A minibinder against Dictyostelium ribosomal protein uL14m

The starting design is a 63-residue minibinder that lays its third strand alongside a strand of its target, the large ribosomal subunit protein uL14m from Dictyostelium. Every structure and binding outcome described here comes from computation, not from experiment.

Target sequence: MIIKGSNFSVMDNSGARKVQCIQTLEGKKPTSLLRVGDKIVVVIKKMEKRKGGKYKLKVKKSDVCYAVIVKSKQPVRRKSGIIVNAGENGVILLTKTKEPIGTRLTGVVFKEVQRTGLLKNVSISKYII

Starting design: PEYFETVERGGRLRIRRRGSRNSITINKALDPDDPSIAEIASNIEDPRQRAEFLRIVRRFLRQ

Backbone model:
Amino acid sequence: MIIKGSNFSVMDNSGARKVQCIQTLEGKKPTSLLRVGDKIVVVIKKMEKRKGGKYKLKVKKSDVCYAVIVKSKQPVRRKSGIIVNAGENGVILLTKTKEPIGTRLTGVVFKEVQRTGLLKNVSISKYII
Amino acid sequence: PEYFETVERGGRLRIRRRGSRNSITINKALDPDDPSIAEIASNIEDPRQRAEFLRIVRRFLRQ
Repeated sequence: MIIKGSNFSVMDNSGARKVQCIQTLEGKKPTSLLRVGDKIVVVIKKMEKRKGGKYKLKVKKSDVCYAVIVKSKQPVRRKSGIIVNAGENGVILLTKTKEPIGTRLTGVVFKEVQRTGLLKNVSISKYII
Repeated sequence: PEYFETVERGGRLRIRRRGSRNSITINKALDPDDPSIAEIASNIEDPRQRAEFLRIVRRFLRQ
């Protein structure tokens, strides 16, 4: 079950590792359950460990940005009857113009997100389930 | 199975790659030739893992 205040792992190479939902979007009721494909506002809680580099980060801890939910612990039923679920809730981060901040996926995402069109600029092949 | 963990219960097969927390559950009623099976398999880049996945799923559906 995903609601306002829920925590997520980040599934892209934006530099963030963990984020928390602080606001819902798209006219959803404040008490509405959130699901894969929903856009939310998050705050960055934990950054990825940087190895050997001092390259400029695209995001930093405590930044507020948009995100889209790309996988969930709650099962998702497909029309074929196949059910998919993840061991954690996951997002990818978006800019203010609602375009992906990262350039590639670093974790698995559900194919239901492809219907949103948000993955056009992100390398995706082996990470779609 | 070398690459995947499986649980069969109540006419359902749950499949998870070892080391992953992501799961797929397949109902026994699924057509063994349903294109969803091939679609999921196509996203498994290692051919040995892909072959094991298909073998597990098809064996379950033929029971």

Binder Arg21, Ser23 and Thr25 form backbone hydrogen bonds with target Gly87, Asn85 and Ile83, respectively. At one end of this pairing, binder Arg21 makes a salt bridge with target Glu88, and binder Asn22 rests against target Ala86 and Val108. Binder Leu30 and Ile40 both meet target Ile82, with Leu30 also covering target Ser80. From the binder's first helix, Glu39 forms a salt bridge with target Lys111, while Glu45 in the following loop lies against target Lys126. All changes below are made in the binder.

1. Changing Asn22 to Asp and Asn43 to Leu is expected to lower affinity for the target sharply. In the loop before the pairing strand, Asp22 keeps the old contacts and adds a salt bridge to target Lys71 and a hydrogen bond to the backbone of target Gly87. In the helix, Asn43 only grazes the target, whereas leucine presses against target Lys111, Ile128 and Ile129. These added contacts do not explain the loss, and this candidate alone cannot separate the two changes. The starting design stays.

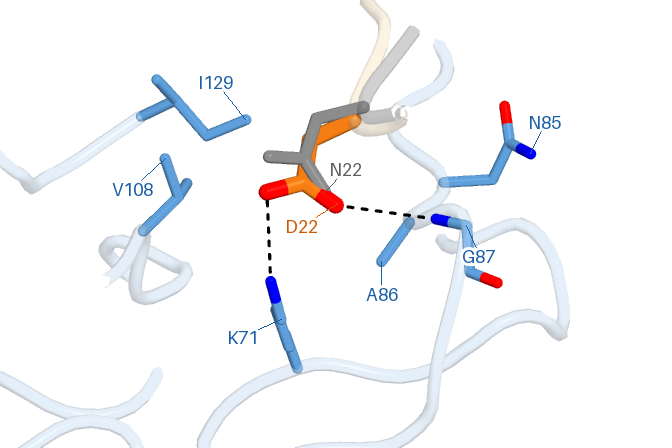
Asn22 to Asp, with the old side chain in gray, the new one in orange and target residues including Lys71, Gly87 and Val108 in blue. Throughout, dashed lines are the polar contacts of just the one model drawn; the discussion ignores those that don't recur across predictions.

2. With Asn22 to Asp alone, the binder is expected to bind more tightly. Aspartate is about the size of asparagine and still fits against target Ala86 and Val108, but its carboxylate can pair with target Lys71 and accept a hydrogen bond from the Gly87 backbone. Binder Ser23 also gains a hydrogen bond to target Asn85. The comparison points to Leu43 as the liability in the first candidate, at least alongside Asp22. This becomes the best design so far.

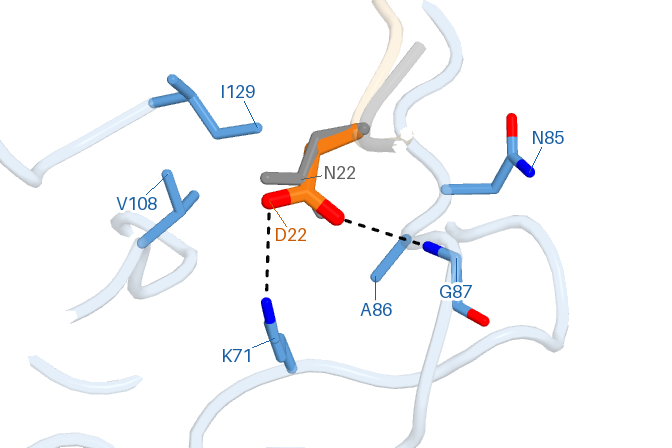
Asn22 to Asp beside target Lys71, Ala86, Gly87 and Val108.

3. The candidate with Asp34 to Glu and Glu45 to Asp is predicted to show weaker binding than the best design so far. Both loop positions appear to gain: the longer Glu34 reaches target Ser80, and Asp45 adds a salt bridge to target Lys126. However, binder Ser36 loses a hydrogen bond to target Ser80. The contacts leave the cause unclear, and neither change is kept.

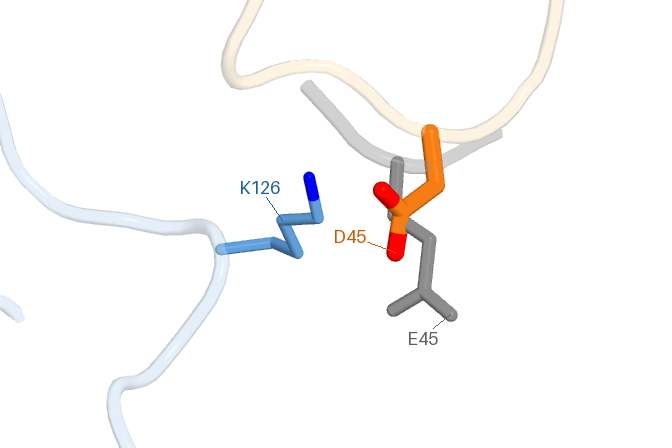
Glu45 to Asp beside target Lys126.

4. Changing Arg21 to Gln and Asn27 to Pro is expected to raise affinity. Gln21 preserves the backbone hydrogen bond to target Gly87. At the far end of the strand, Asn27 has no lasting contact, whereas the proline ring sits against target Gly81 and Ile82. Binder Ile24 now meets target Val84 and Ile129, and binder Ile26 meets target Ile82, although the Ser36 hydrogen bond is lost. Proline may settle the strand into a closer fit, but its share is not isolated. Both changes are carried forward.

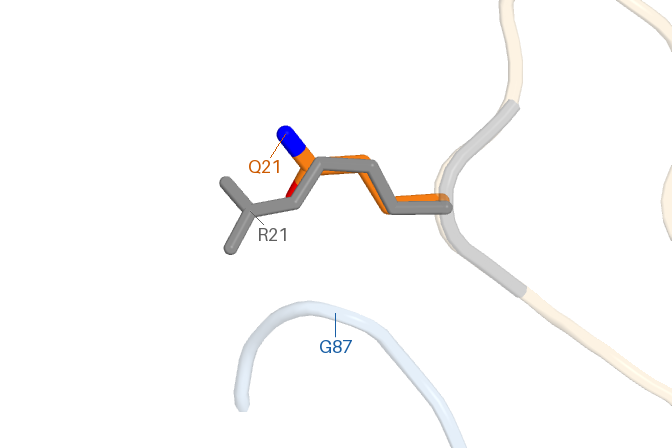
Arg21 to Gln beside target Gly87.

5. With Ile24 to Phe and Leu30 to Phe, the binder is expected to bind less tightly. Phe24 keeps target Val84 but trades Ile129 for Ile82, while Phe30 touches the same residues as leucine. Binder Ile26 and Pro27 come away from target Ile82, and the Asp22 salt bridge breaks. The aromatic rings may be too bulky for this closely fitted surface, and both are dropped.

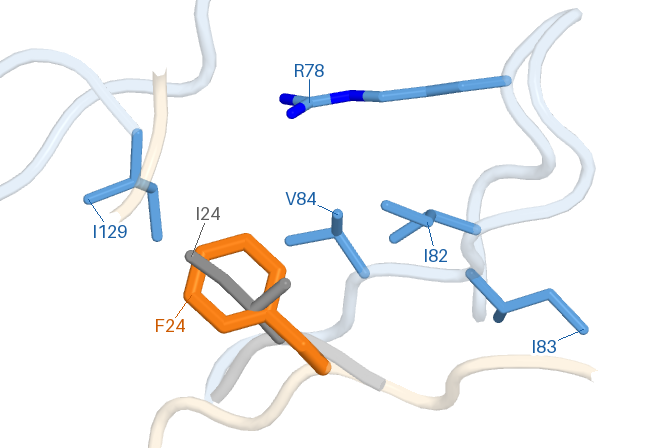
Ile24 to Phe near target Ile82, Val84 and Ile129.

6. The Glu39 to Leu candidate is predicted to bind more weakly than the best design so far. Glutamate lies along target Lys111 and pairs with its positive charge, whereas leucine hardly reaches it. As this is the only change, the lost salt bridge is the likely cause. Glu39 stays.

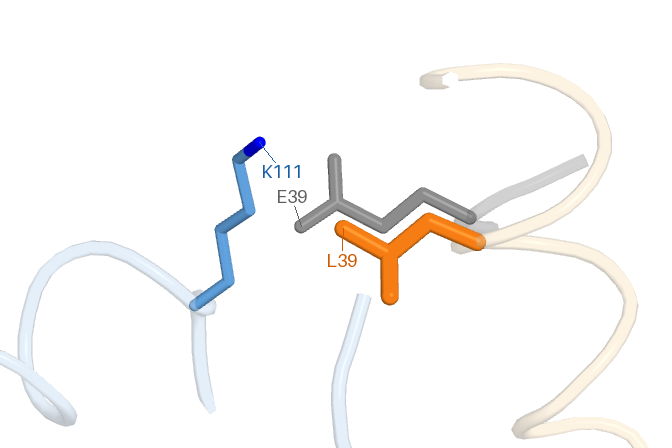
Glu39 to Leu beside target Lys111.

7. Changing Ile26 to Met and Pro27 to Leu is expected to lower affinity. Met26 still touches target Ile82, but Leu27 loses that residue and retains only target Gly81. Further along the strand, binder Ser23 loses its added hydrogen bond to target Asn85, and Ile24 leaves target Val84. Swapping a branched side chain and a rigid ring for more flexible residues may loosen the whole strand. Neither change is retained.

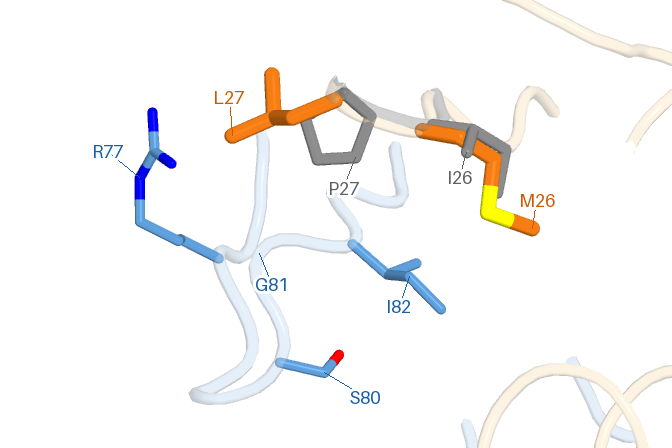
Ile26 to Met and Pro27 to Leu near target Ser80, Gly81 and Ile82.

8. With Ile26 to Gln and Leu30 to Asp, the binder is expected to bind far less tightly. The modelled complex has no reliable arrangement, so new contacts cannot be assigned. Both original residues cover target Ile82, and an amide and a carboxylate would probably be costly to bury against that nonpolar side chain. The candidate is set aside.

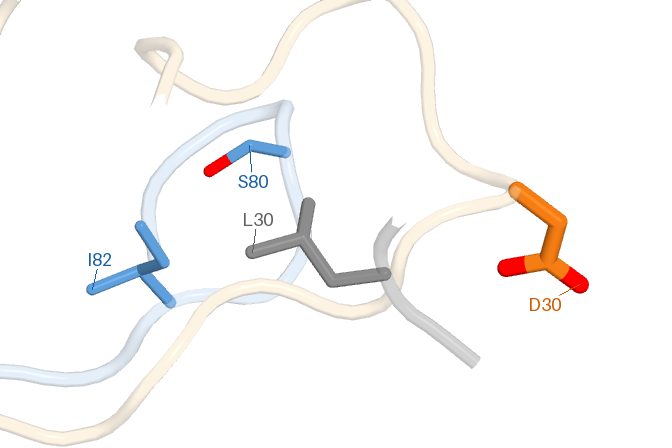
Leu30 to Asp, laid onto the earlier design's pose, with target Ser80 and Ile82.

9. The candidate with Asp22 to Asn and Glu39 to Ile is predicted to show much weaker binding. Asn22 retains only target Ala86, giving up Lys71, Gly87 and Val108, and Ile39 makes no consistent contact in place of the bridge to target Lys111. Binder Ser23 and Ile24 also shed contacts. Removing both charge pairs at once plausibly accounts for the size of the loss, and both acidic residues stay.

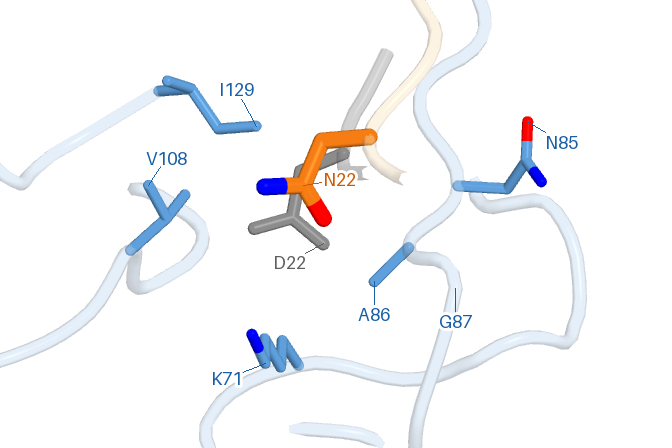
Asp22 to Asn near target Lys71, Ala86, Gly87 and Val108.

10. Changing Arg12 to Phe and Thr25 to His is expected to raise affinity. On the binder's second strand, Arg12 sits close to the like charge of target Arg77; phenylalanine removes that charge and rests on target Ile83. His25 keeps the backbone bond to Ile83, lies against that residue and hydrogen-bonds to target Asn85, while binder Ser23 gives up its extra bond there. Less repulsion and better cover of Ile83 may both help, though their effects are not separated. Both changes join the best design so far.

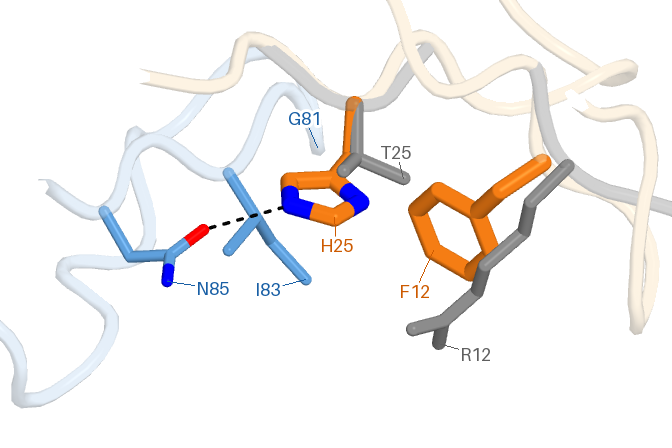
Arg12 to Phe and Thr25 to His with target Gly81, Ile83 and Asn85.

11. With Phe12 to Ile and Arg17 to Trp, the binder is expected to bind less tightly. Ile12 no longer reaches target Ile83. On the same strand, Trp17 replaces a glancing contact with target Tyr127 by a firmer one with Ile129, and binder Ser36 regains its bond to target Ser80. These gains may not make up for losing the phenyl ring, or tryptophan may carry its own cost. Neither change is kept.

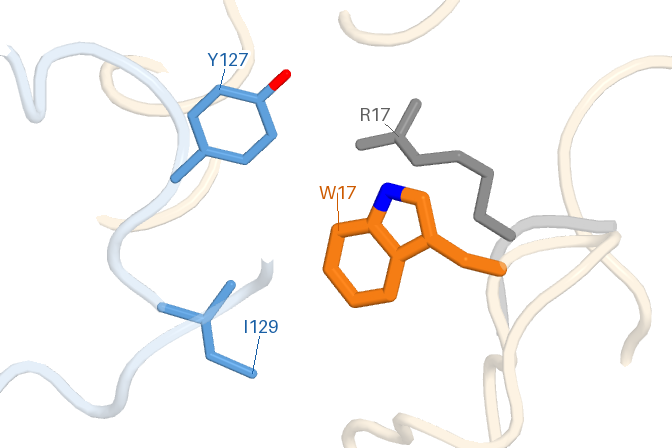
Arg17 to Trp near target Tyr127 and Ile129.

12. The candidate with His25 to Arg and Ile26 to Glu is predicted to bind far more weakly than the best design so far. It cannot be placed on the target with confidence. The original residues cover target Ile83 and Ile82, so charges here probably clash with a nonpolar stretch. Candidate 8 also makes position 26 polar, with a similar result, but neither tests that position alone. Both changes are dropped.

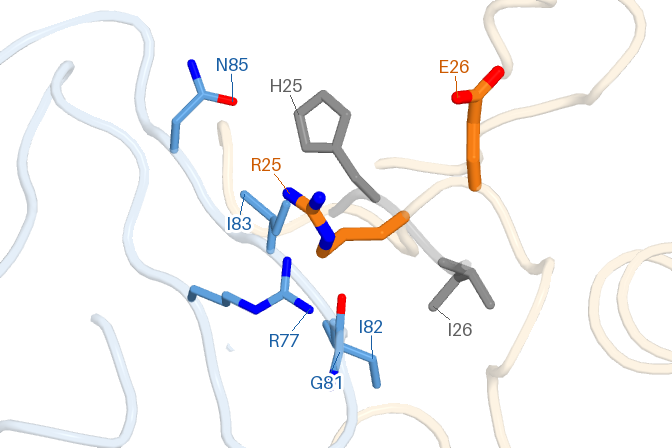
His25 to Arg and Ile26 to Glu, laid onto the earlier design's pose, with target Arg77, Ile82, Ile83 and Asn85.

13. Changing Asp34 to His is expected to leave affinity about the same. Either side chain only brushes target Ser80, which suggests that the negative charge in this loop contributes little. The best design so far keeps Asp34.

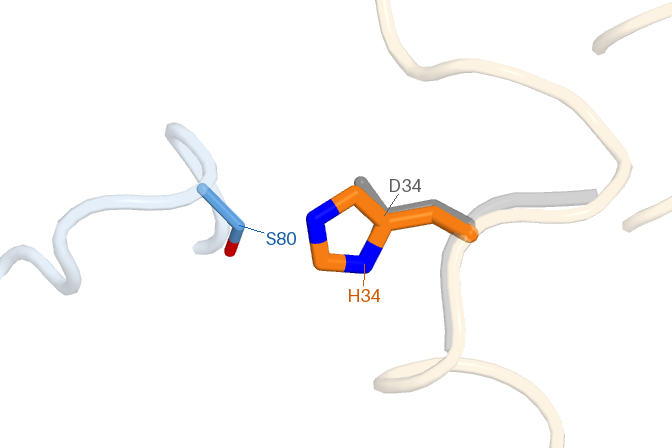
Asp34 to His beside target Ser80.

14. With Asp34 to Met and Glu39 to Val, the binder is expected to bind less tightly. Methionine makes fuller contact with target Ser80, but the short, uncharged valine loses target Lys111. As in candidate 6, the missing salt bridge is a likely cause. Neither change is carried forward.

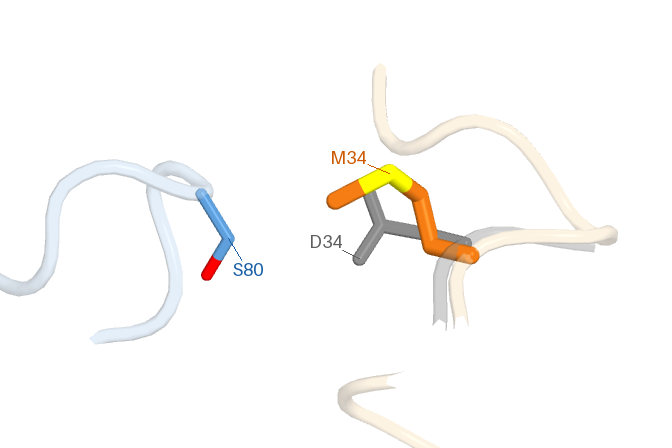
Asp34 to Met beside target Ser80.

15. The candidate with Ser23 to Gly and Glu45 to Asn is predicted to show weaker binding. Gly23 retains the backbone bond to target Asn85, and Asn45 turns a marginal contact into a hydrogen bond with target Ser125. Meanwhile, binder Asn43 loses its hydrogen bond to the backbone of target Ile128. That loss, or the flexibility glycine brings to a strand, could be responsible. The candidate is set aside.

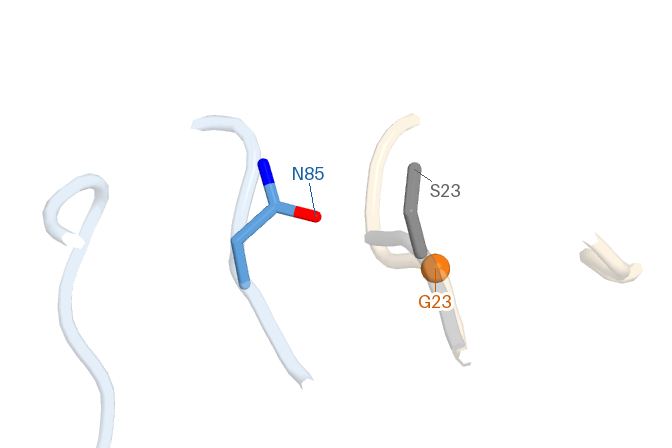
Ser23 to Gly beside target Asn85.

16. Changing His25 to Arg and Asp34 to Arg is expected to lower affinity. Arg25 maintains the contacts with target Ile83 but loses the hydrogen bond to target Asn85, which binder Ser23 picks up. Arg34 reaches target Ser80, while binder Ile24 and Ile26 part from target Ile129 and Ile82, respectively. A looser strand, or added positive charge facing a basic target, may explain the result. Neither arginine is kept.

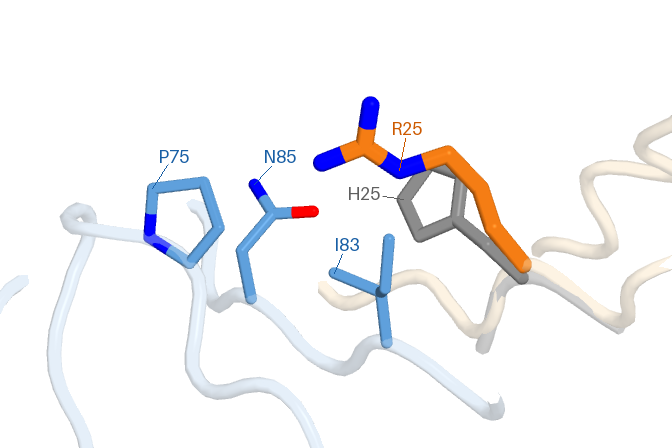
His25 to Arg near target Pro75, Ile83 and Asn85.

17. With Asp22 to Asn and His25 to Thr, the binder is expected to bind less tightly. Returning to these starting residues removes the links from position 22 to target Lys71 and Gly87, and the side-chain contacts from position 25 to target Ile83 and Asn85. Binder Phe12, Ile24 and Ile26 also lose nonpolar contacts, although Ile40 gains one with target Ile82. This is consistent with candidates 2 and 10, and Asp22 and His25 stay.

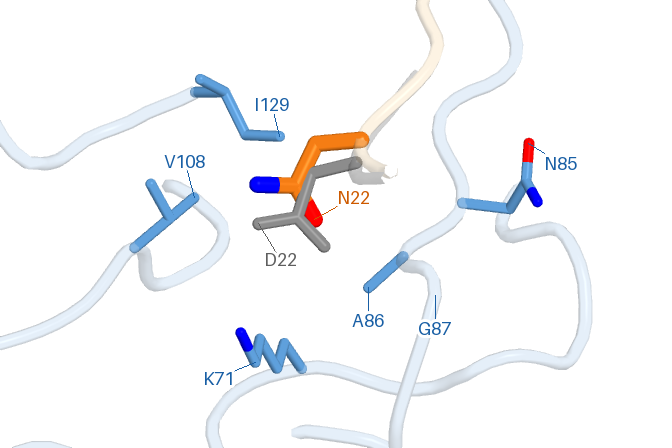
Asp22 to Asn near target Lys71, Asn85 and Gly87.

18. The candidate with Asp22 to Asn and Pro27 to Ser is predicted to show much weaker binding than the best design so far. Asn22 again loses target Lys71 and Gly87, and the small, polar serine does not replace proline against target Gly81 and Ile82. Binder Ile24 and Ile26 lose contacts too, while Ile40 meets target Ile82. Loosening both ends of the strand together may explain the large drop. Neither change is kept.

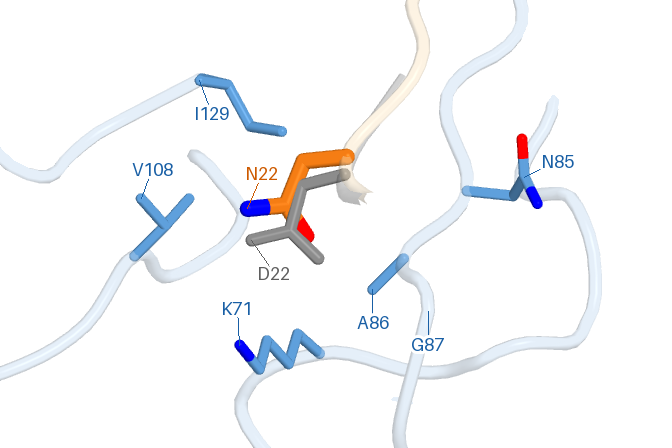
Asp22 to Asn with target Lys71, Ala86, Gly87 and Val108.

The best design overall is candidate 10, which carries Arg12 to Phe, Arg21 to Gln, Asn22 to Asp, Thr25 to His and Asn27 to Pro. Its interface is modelled with confidence, and it is predicted to bind much more tightly than the starting design.

Final design: PEYFETVERGGFLRIRRRGSQDSIHIPKALDPDDPSIAEIASNIEDPRQRAEFLRIVRRFLRQ

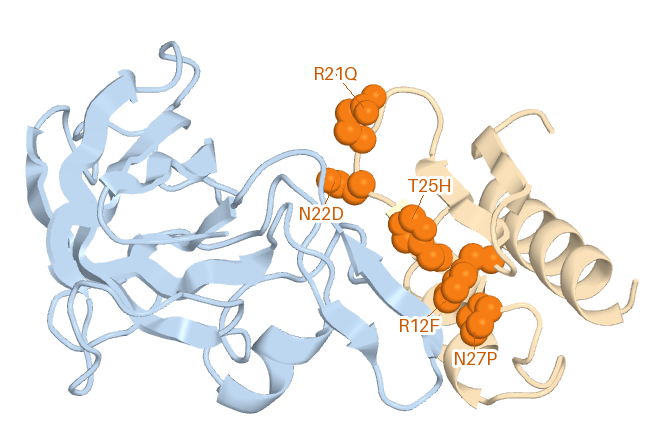
The final complex, with the target in pale blue, the binder in pale orange and the side chains that differ from the start as orange spheres.

Against this target, the predictions favor a binder whose backbone pairs with target Ile83, Asn85 and Gly87, supported by nonpolar side chains. Binder Ile24 covers target Val84 and Ile129, while Ile26, Pro27 and Leu30 gather around target Ile82. The rings of binder Phe12 and His25, favored as a pair, cover target Ile83, with histidine also bonding to target Asn85. The clearest single-change evidence supports acidic residues at binder positions 22 and 39, facing target Lys71 and Lys111. At binder position 43, asparagine, which can bond to the backbone of target Ile128, is preferred to leucine.

The predictions disfavor removing either acidic anchor. On the less certain evidence of paired changes, they also argue against polar residues at binder positions 26 and 30, aromatic bulk at 24 and 30, arginine at 12 or 25, glycine at 23 and replacing Pro27. Extra contacts from loop positions 34 and 45 bring no predicted gain in the combinations tried, so the fit of the strand and its two salt bridges take priority.